# A nanobody against a Plebeiobacterium thioredoxin family protein

A tyrosine on a surface loop, offering both an aromatic face and a hydroxyl group, is the most distinctive residue at this site on a thioredoxin family protein from Plebeiobacterium. Around it lie asparagines, glutamines and glutamates. All structures and binding effects here are computational predictions, with no experimental measurements behind them.

Target: MQTVTTHHEFEEKTNNNQGVIFYFSHDECSVCKVLLPKINEMVEEHFPYMQLCYCNIKLSPELAAQNRIFAVPSILVYFEEKPYFQFSRNLSISELKNAITRPYQMIFG

Starting nanobody: QVQLQESGGGLVQPGGSLRLSCAASGSISSLLSVGWYRQPPGKQREWVATIFRTGKTNYADSVKGRFAISRDNAKNTVYLQMNDLKPEDTAVYYCNAKHRKDESWGQGTQVTVSS

This is the structural model for those sequences.
Amino acid sequence: MQTVTTHHEFEEKTNNNQGVIFYFSHDECSVCKVLLPKINEMVEEHFPYMQLCYCNIKLSPELAAQNRIFAVPSILVYFEEKPYFQFSRNLSISELKNAITRPYQMIFG
Amino acid sequence: QVQLQESGGGLVQPGGSLRLSCAASGSISSLLSVGWYRQPPGKQREWVATIFRTGKTNYADSVKGRFAISRDNAKNTVYLQMNDLKPEDTAVYYCNAKHRKDESWGQGTQVTVSS
Repeated sequence: MQTVTTHHEFEEKTNNNQGVIFYFSHDECSVCKVLLPKINEMVEEHFPYMQLCYCNIKLSPELAAQNRIFAVPSILVYFEEKPYFQFSRNLSISELKNAITRPYQMIFG
Repeated sequence: QVQLQESGGGLVQPGGSLRLSCAASGSISSLLSVGWYRQPPGKQREWVATIFRTGKTNYADSVKGRFAISRDNAKNTVYLQMNDLKPEDTAVYYCNAKHRKDESWGQGTQVTVSS
């Protein structure tokens, strides 16, 4: 899983991947530590062509603010260079999966 | 990981053309993407172009309309056709391949655009 720190790295990921999931967290978030492996497992099983990226909001506060990320955990989903979904704190794995399934199938087949 | 080898760099006059090749040690048809990056002298490496497994292409604004990325799955090779070259295109050009979570980089090929 790749880490994104700078705006340049963020733009590079959105430009170089047709599907990207950004997971916003920090190392003091115990909920985030429990959720991340579950999200990763779901993505690997159902969406193998999506890239999952980690953003530490304490190291990248400007990147978080630019994307209107004000709480952790948060997820920002990009398809084809555009923001598609944003989820925050009360994140459901099945809700995330349901939101991604159709656009994923349309792009990857 | 797939191994990548770039070729086709050289010295060219402004307005000229070059075609870079990125040969892969294995099948490129299963890769998520293959792309080109460049590192201008004294600057950070920057993204240039990407071709995705689906065939879709994407370009940095600075090269759009002048560069074209393509691939030949039978030869396991990705190409970057560079037209209307400018002095600011001078850089070491690197090939990059992505497969799921893994990334591979080539060694680079020098492109110099000079009068």

Numbering runs sequentially along each chain, without an antibody scheme. Each round modifies the template, meaning the best design so far, and is compared with it.

Initially, the binder's Leu32 and Arg53 rest against the target's Tyr49, and Phe52 covers the target's Asn16, Asn17 and Gln18. The third binding loop, CDR3, reaches the target's Glu44 and Gln51.

## 1. Positions 52 and 53

With methionine in place of Phe52 and alanine in place of Arg53, the design ranks lower. These CDR2 replacements remove the ring over the target's Asn16 to Gln18 and the long side chain against its Tyr49. No reliable binding arrangement emerges, so the template stays.

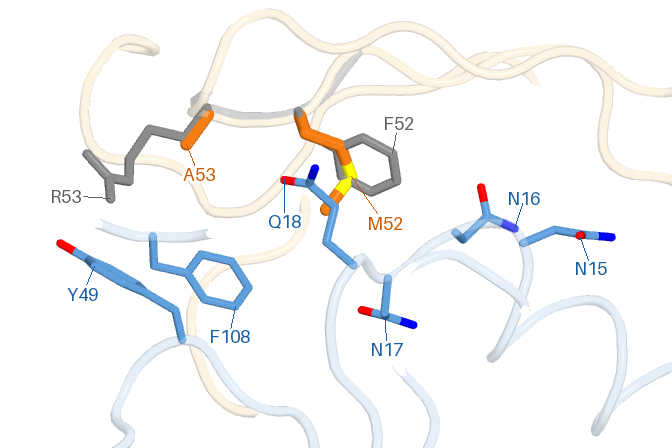
Met52 and Ala53, laid onto the earlier pose near target Asn16 and Tyr49, with old side chains gray, new ones orange and target residues blue. Throughout, dashed lines are the polar contacts of just the one model drawn; the text counts only contacts that most of the models share.

## 2. Positions 32 and 53

Glycine in place of Leu32, in CDR1, and asparagine in place of Arg53 make the modelled interaction weaker. Both original side chains lean on the target's Tyr49, and shortening them together may leave its ring uncovered. The variant's placement is uncertain.

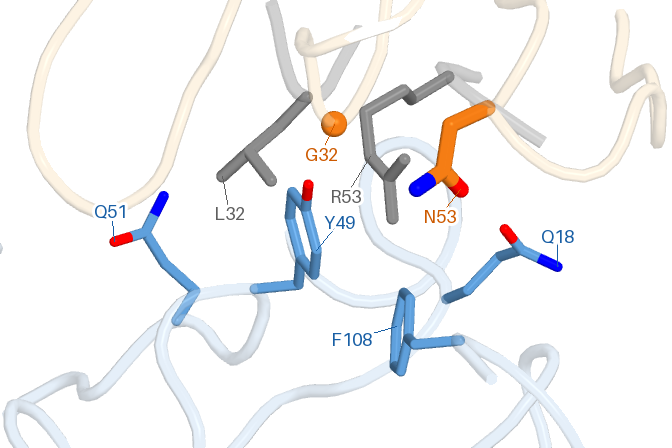
Gly32 and Asn53 with target Gln18, Tyr49 and Phe108.

## 3. Positions 52 and 53

Aspartate in place of Phe52, with histidine in place of Arg53, ranks far worse. The model cannot place this binder with confidence. A small carboxylate is plausibly a poor substitute for a ring lying across the target's amides, although histidine may also disturb the packing on Tyr49.

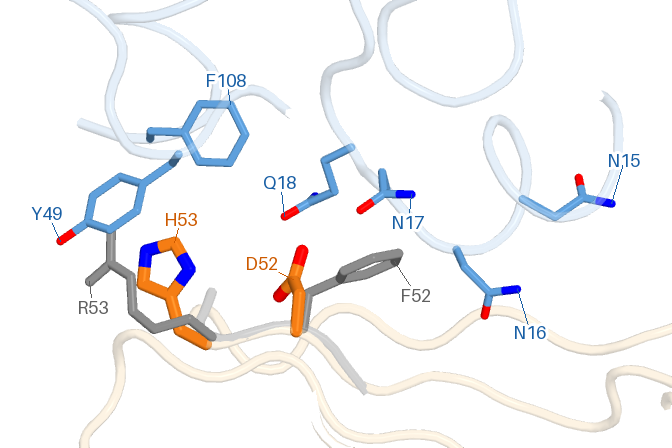
Asp52 and His53, laid onto the earlier pose near target Asn16, Gln18 and Tyr49.

## 4. Positions 99 and 101

Arginine in place of His99 and asparagine in place of Lys101 make the modelled interaction stronger, and this becomes the template. In CDR3, His99 had no lasting contact, while Lys101 formed a salt bridge with the target's Glu44. Both new residues hydrogen-bond through their backbones to the target's Gln51.

The binder's Arg100 takes over the salt bridge and also bonds to the backbone of the target's Met50. This reorganization seems to outweigh a lost hydrogen bond between framework Tyr37 and the target's Asn16.

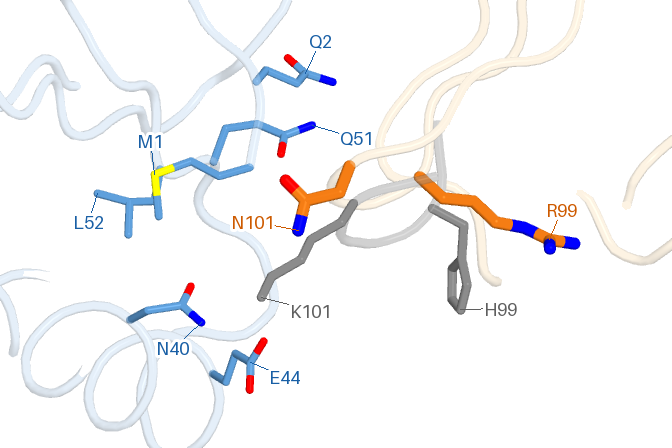
Arg99 and Asn101 with target Glu44, Gln51 and Leu52.

## 5. Positions 54 and 100

A design with arginine in place of Thr54 and serine in place of Arg100 is inferior by the score. In CDR2, Arg54 trades threonine's contacts with the target's Gln18 for a hydrogen bond to the backbone of its Ile107. Ser100 still touches the target's Pro48 but gives up Asn40, Glu44 and Met50. The binder's Arg53 also leaves Tyr49, so several losses could contribute.

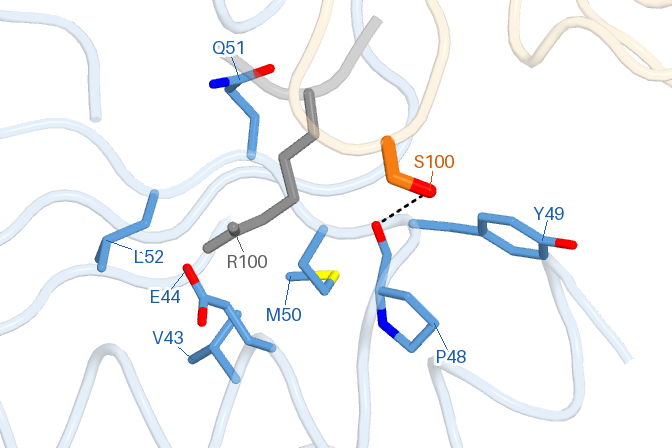
Ser100 with target Glu44, Pro48 and Met50.

## 6. Positions 32, 54 and 100

Isoleucine in place of Leu32, asparagine in place of Thr54 and glycine in place of Arg100 rank far higher, and all three are carried forward. Ile32 keeps the packing on the target's Tyr49, and Asn54 keeps the hydrogen bond to its Gln18. Gly100 only grazes the target from Pro48 to Gln51.

The binder shifts, bringing framework Trp47 against the target's Glu12 and Lys98 near the like charge of its Lys13. The Glu44 salt bridge is evidently dispensable. Glycine may let CDR3 settle more comfortably, but its contribution is not isolated.

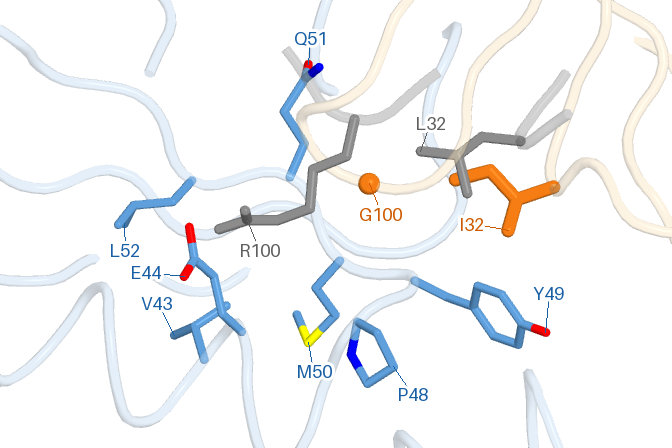
Gly100 and Ile32 with target Glu44, Pro48, Tyr49 and Gln51.

## 7. Positions 100 and 103

The modelled interaction gets much weaker with leucine in place of Gly100 and arginine in place of Glu103. Leucine adds packing on the target's Pro48 and Tyr49, but arginine loses glutamate's hydrogen bonds to its Gln2 and Gln51. The binder's Asn101 also releases the backbone of the target's Leu52. Added packing apparently cannot repay the lost polar contacts.

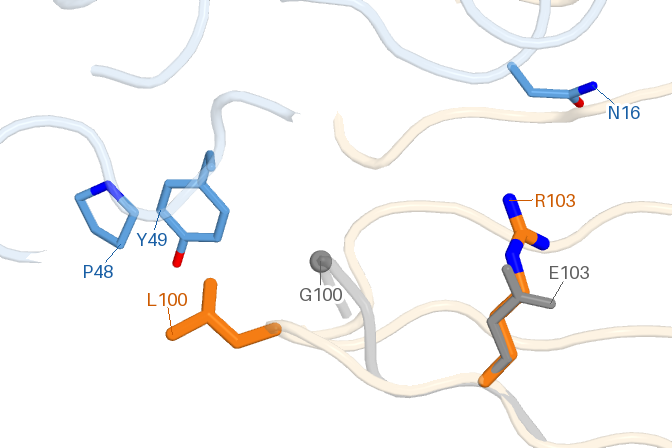
Leu100 and Arg103, with the old binder laid onto the new pose, near target Asn16, Pro48 and Tyr49.

## 8. Positions 50 and 56

Asparagine in place of Thr50 and isoleucine in place of Lys56, both in CDR2, rank far lower. No dependable pose is found. Thr50 only brushed the target's Asn16, whereas Lys56 formed a salt bridge with its Glu80. Isoleucine cannot pair with that charge, which is one possible explanation.

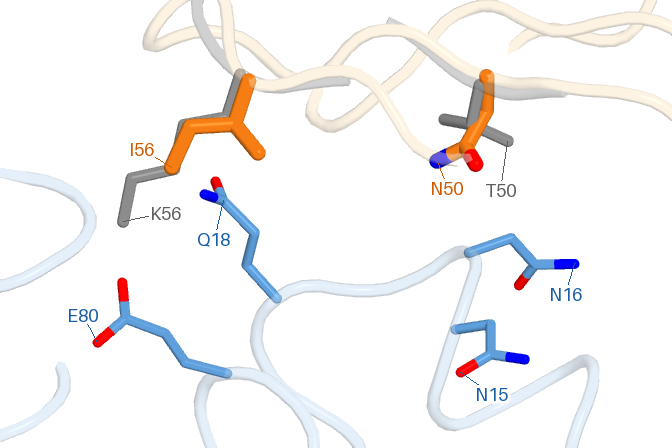
Asn50 and Ile56 with target Asn16 and Glu80.

## 9. Positions 52 and 101

Leucine in place of Phe52, together with lysine in place of Asn101, is far inferior by the score. The binding arrangement is unresolved. Leucine lacks the flat face that covered the target's Asn16 to Gln18. Lysine belonged to the starting design, but may not suit the shifted pose, where Asn101 lies against the target's Gln51 and Leu52.

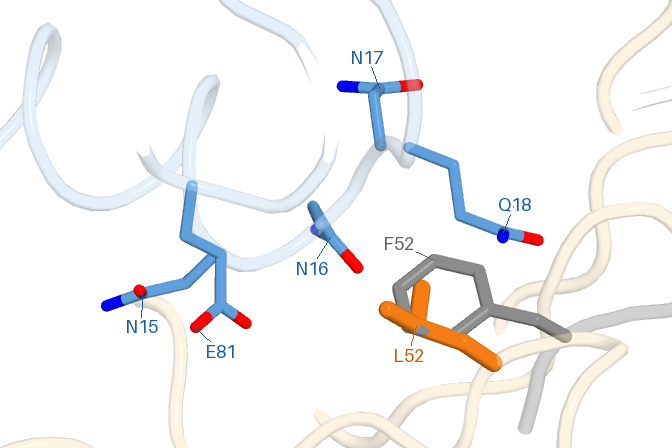
Binder Leu52 with target Asn16, Asn17 and Gln18.

## 10. Positions 52 and 103

With tyrosine in place of Phe52 and leucine in place of Glu103, the design ranks much worse. Again, no trustworthy pose appears. Tyrosine preserves the ring over the target's Asn16 to Gln18 but adds a hydroxyl, while leucine's side chain cannot hydrogen-bond to its Gln2 or Gln51. Either could be responsible.

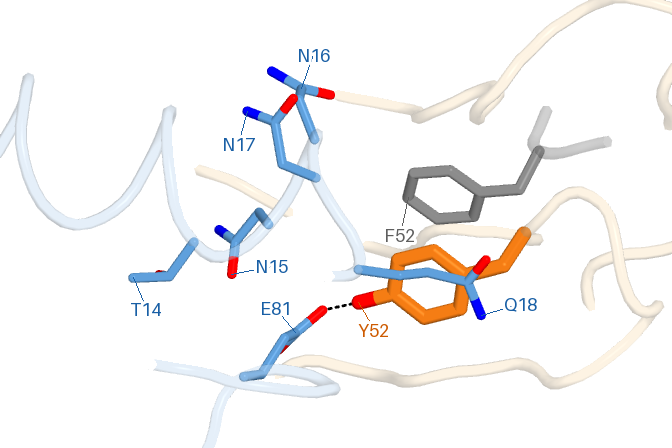
Tyr52 with target Asn16, Asn17, Gln18 and Glu81.

## 11. Positions 32 and 101

Methionine in place of Ile32 and alanine in place of Asn101 weaken the modelled interaction. Methionine still rests on the target's Tyr49. Alanine loses asparagine's contacts with the target's Gln51 and Leu52, and the binder's Glu103 lets go of Gln51 too. This suggests that Asn101 helps hold CDR3 along the target's strand.

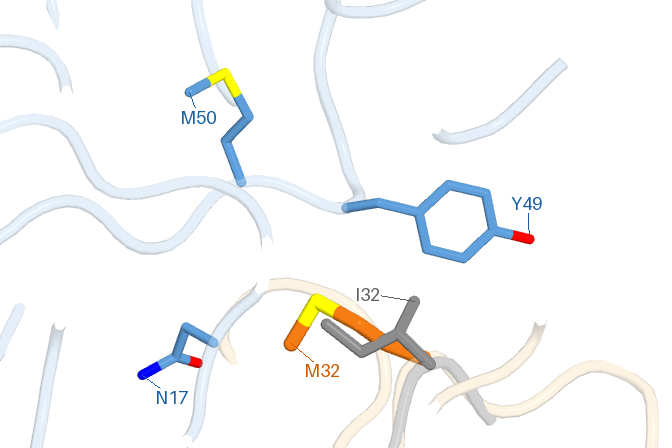
Met32 with target Asn17, Tyr49 and Met50.

## 12. Positions 32 and 33

Tryptophan in place of Ile32 and proline in place of Ser33 rank far lower. The model settles on no convincing complex. Tryptophan may be too bulky for isoleucine's spot beside the target's Tyr49. Serine had little contact with the target's Asn16, but proline could distort the CDR1 backbone.

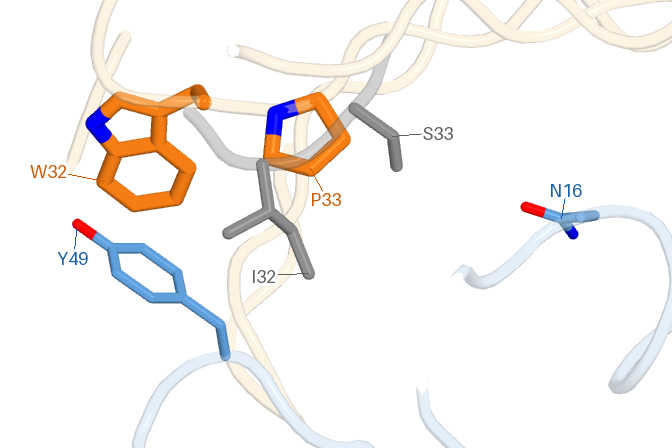
Trp32 and Pro33 with target Asn16 and Tyr49.

## 13. Positions 54 and 103

Threonine in place of Asn54 and glutamine in place of Glu103 give a much weaker modelled interaction. Threonine retains the hydrogen bond to the target's Gln18 and adds packing there. Glutamine, similar in size to glutamate but uncharged, loses the bonds to the target's Gln2 and Gln51, and the binder's Asn101 slips off the Leu52 backbone. The contacts point to the missing carboxylate as the likelier cause.

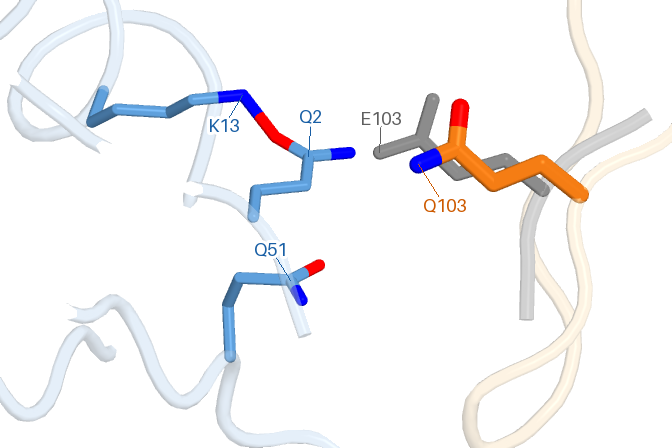
Gln103 with target Gln2, Lys13 and Gln51.

## 14. Positions 53, 100 and 103

Methionine in place of Arg53, valine in place of Gly100 and glutamine in place of Glu103 together rank far worse. No pose is well supported. The replacements alter a partner of the target's Tyr49, add a branched side chain near its Pro48, and remove the charge facing its Gln2 and Gln51. Their effects cannot be separated.

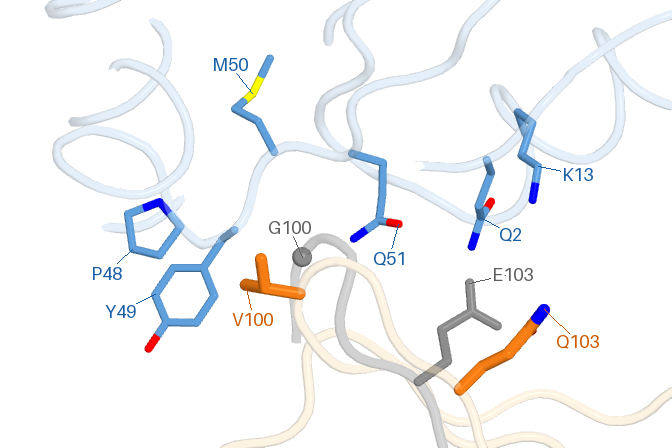
Val100 and Gln103 with target Gln2, Pro48 and Gln51.

## 15. Positions 101 and 103

Leucine in place of Asn101, with glutamine in place of Glu103, is inferior by the score. Leucine lies against the target's Glu44, abandoning Gln51 and the Leu52 backbone, while glutamine merely skims its Gln2 and Gln51. The binder's Lys98 also loses a hydrogen bond to the target's Asn16. CDR3 appears to need its polar attachments.

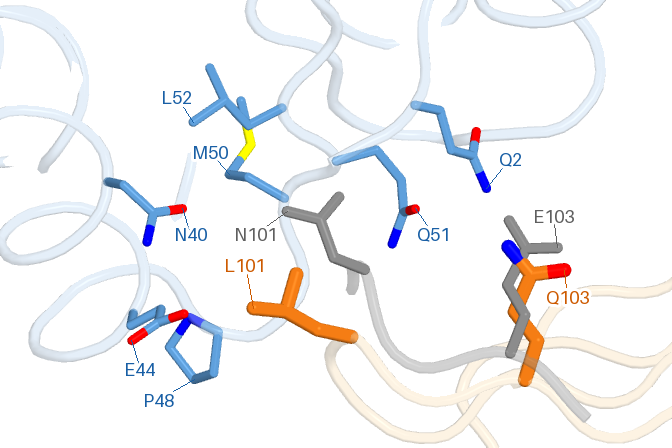
Leu101 and Gln103 with target Gln2, Glu44, Gln51 and Leu52.

## 16. Positions 32, 52 and 53

The design ranks much lower with threonine in place of Ile32, tryptophan in place of Phe52 and proline in place of Arg53. Tryptophan covers phenylalanine's patch and extends to the target's Glu80 and Glu81, but the binder's Lys56 loses its salt bridge to Glu80. Neither threonine nor proline holds the target's Tyr49. A broader ring does not seem to offset these losses.

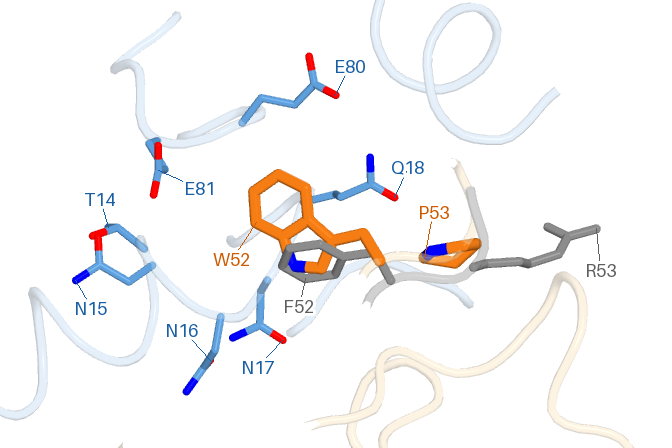
Trp52 and Pro53 with target Asn16, Gln18, Glu80 and Glu81.

## 17. Positions 32 and 102

Alanine in place of Ile32 and threonine in place of Asp102 make the modelled interaction much stronger, giving a new template. Alanine still touches the target's Tyr49. The binder's Arg53 and Arg99 now hydrogen-bond to that tyrosine, and Arg99 also lies against it, perhaps because alanine leaves room. Position 102, in CDR3, has no persistent target contact before or after, so contacts do not explain any part it plays.

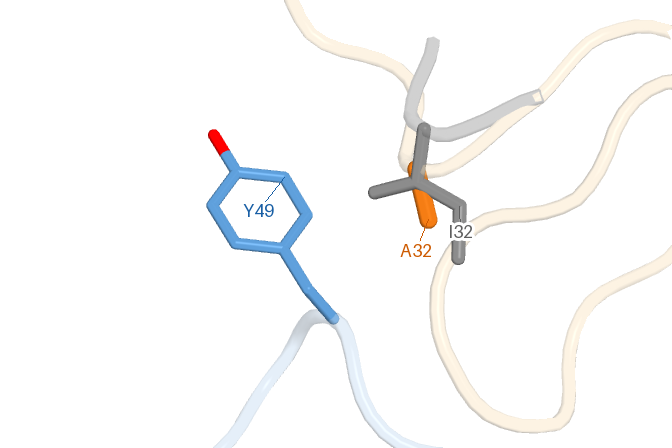
Ala32 with target Tyr49.

## 18. Positions 30, 58 and 98

Isoleucine in place of Ser30, leucine in place of Asn58 and tyrosine in place of Lys98 rank far worse. Position 30, in CDR1, remains marginal to the target's Tyr49. In CDR2, Leu58 rests on the target's Glu81 but loses the hydrogen bonds to it and to the Asn15 backbone.

In CDR3, Tyr98 turns a like-charge encounter with the target's Lys13 into a hydrogen bond, yet forfeits lysine's bonds to Asn16. Framework Trp47 also loses its contacts with the target's Glu12 and Asn16. Relieving the repulsion apparently does not cover these costs.

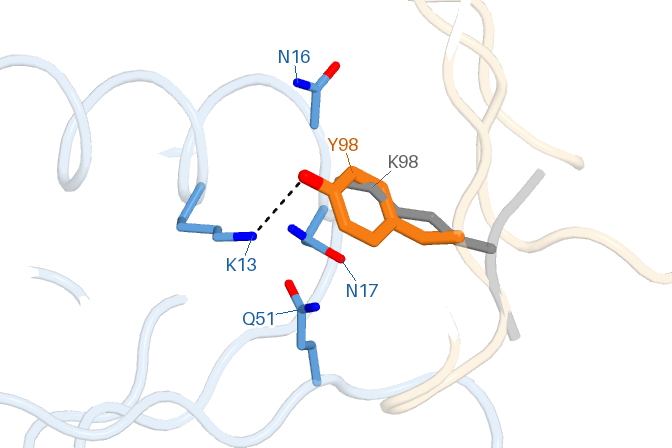
Tyr98 with target Lys13, Asn16 and Gln51.

## The resulting design

The best design comes from round 17. It carries Ala32, Asn54, Arg99, Gly100, Asn101 and Thr102, ranks far higher than the start, and has a confidently predicted interface.

Final nanobody: QVQLQESGGGLVQPGGSLRLSCAASGSISSLASVGWYRQPPGKQREWVATIFRNGKTNYADSVKGRFAISRDNAKNTVYLQMNDLKPEDTAVYYCNAKRGNTESWGQGTQVTVSS

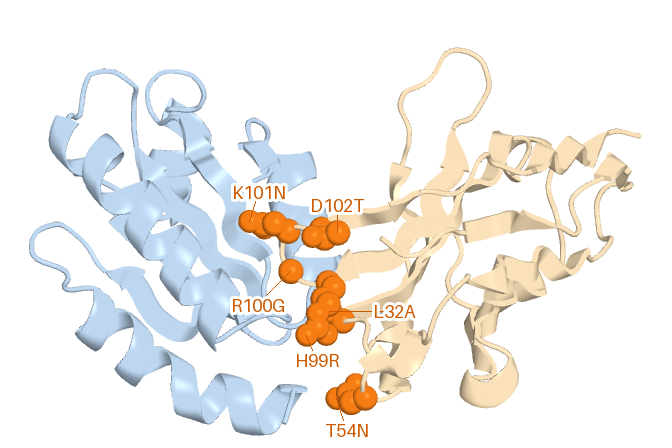
The final complex, with the target pale blue, the binder pale orange and side chains that differ from the start as orange spheres.

## What the predictions favor

Because replacements come in groups, these preferences are inferences. Around the target's Tyr49, the predictions favor a small nonpolar side chain at binder position 32, with arginines at 53 and 99 supplying packing and hydrogen bonds.

Over the target's Asn16 to Gln18, they favor phenylalanine at 52, supported by Tyr37, Trp47, Asn54 and Lys98. Beside this patch, Lys56 pairs with the target's Glu80, and Asn58 bonds to its Glu81 and Asn15 backbone.

Along the target's Pro48 to Leu52, they favor glycine at 100 and asparagine at 101, both bonding to the target's backbone. Position 103 appears to need a carboxylate: the final Glu103 engages the target's Gln2, Gln51 and Lys13.

Every variant replacing Phe52, Arg53 or Glu103 ranks lower. The predictions also argue against tryptophan at 32, branched side chains at 100, and trading the hydrogen bonds of this polar site for hydrophobic bulk.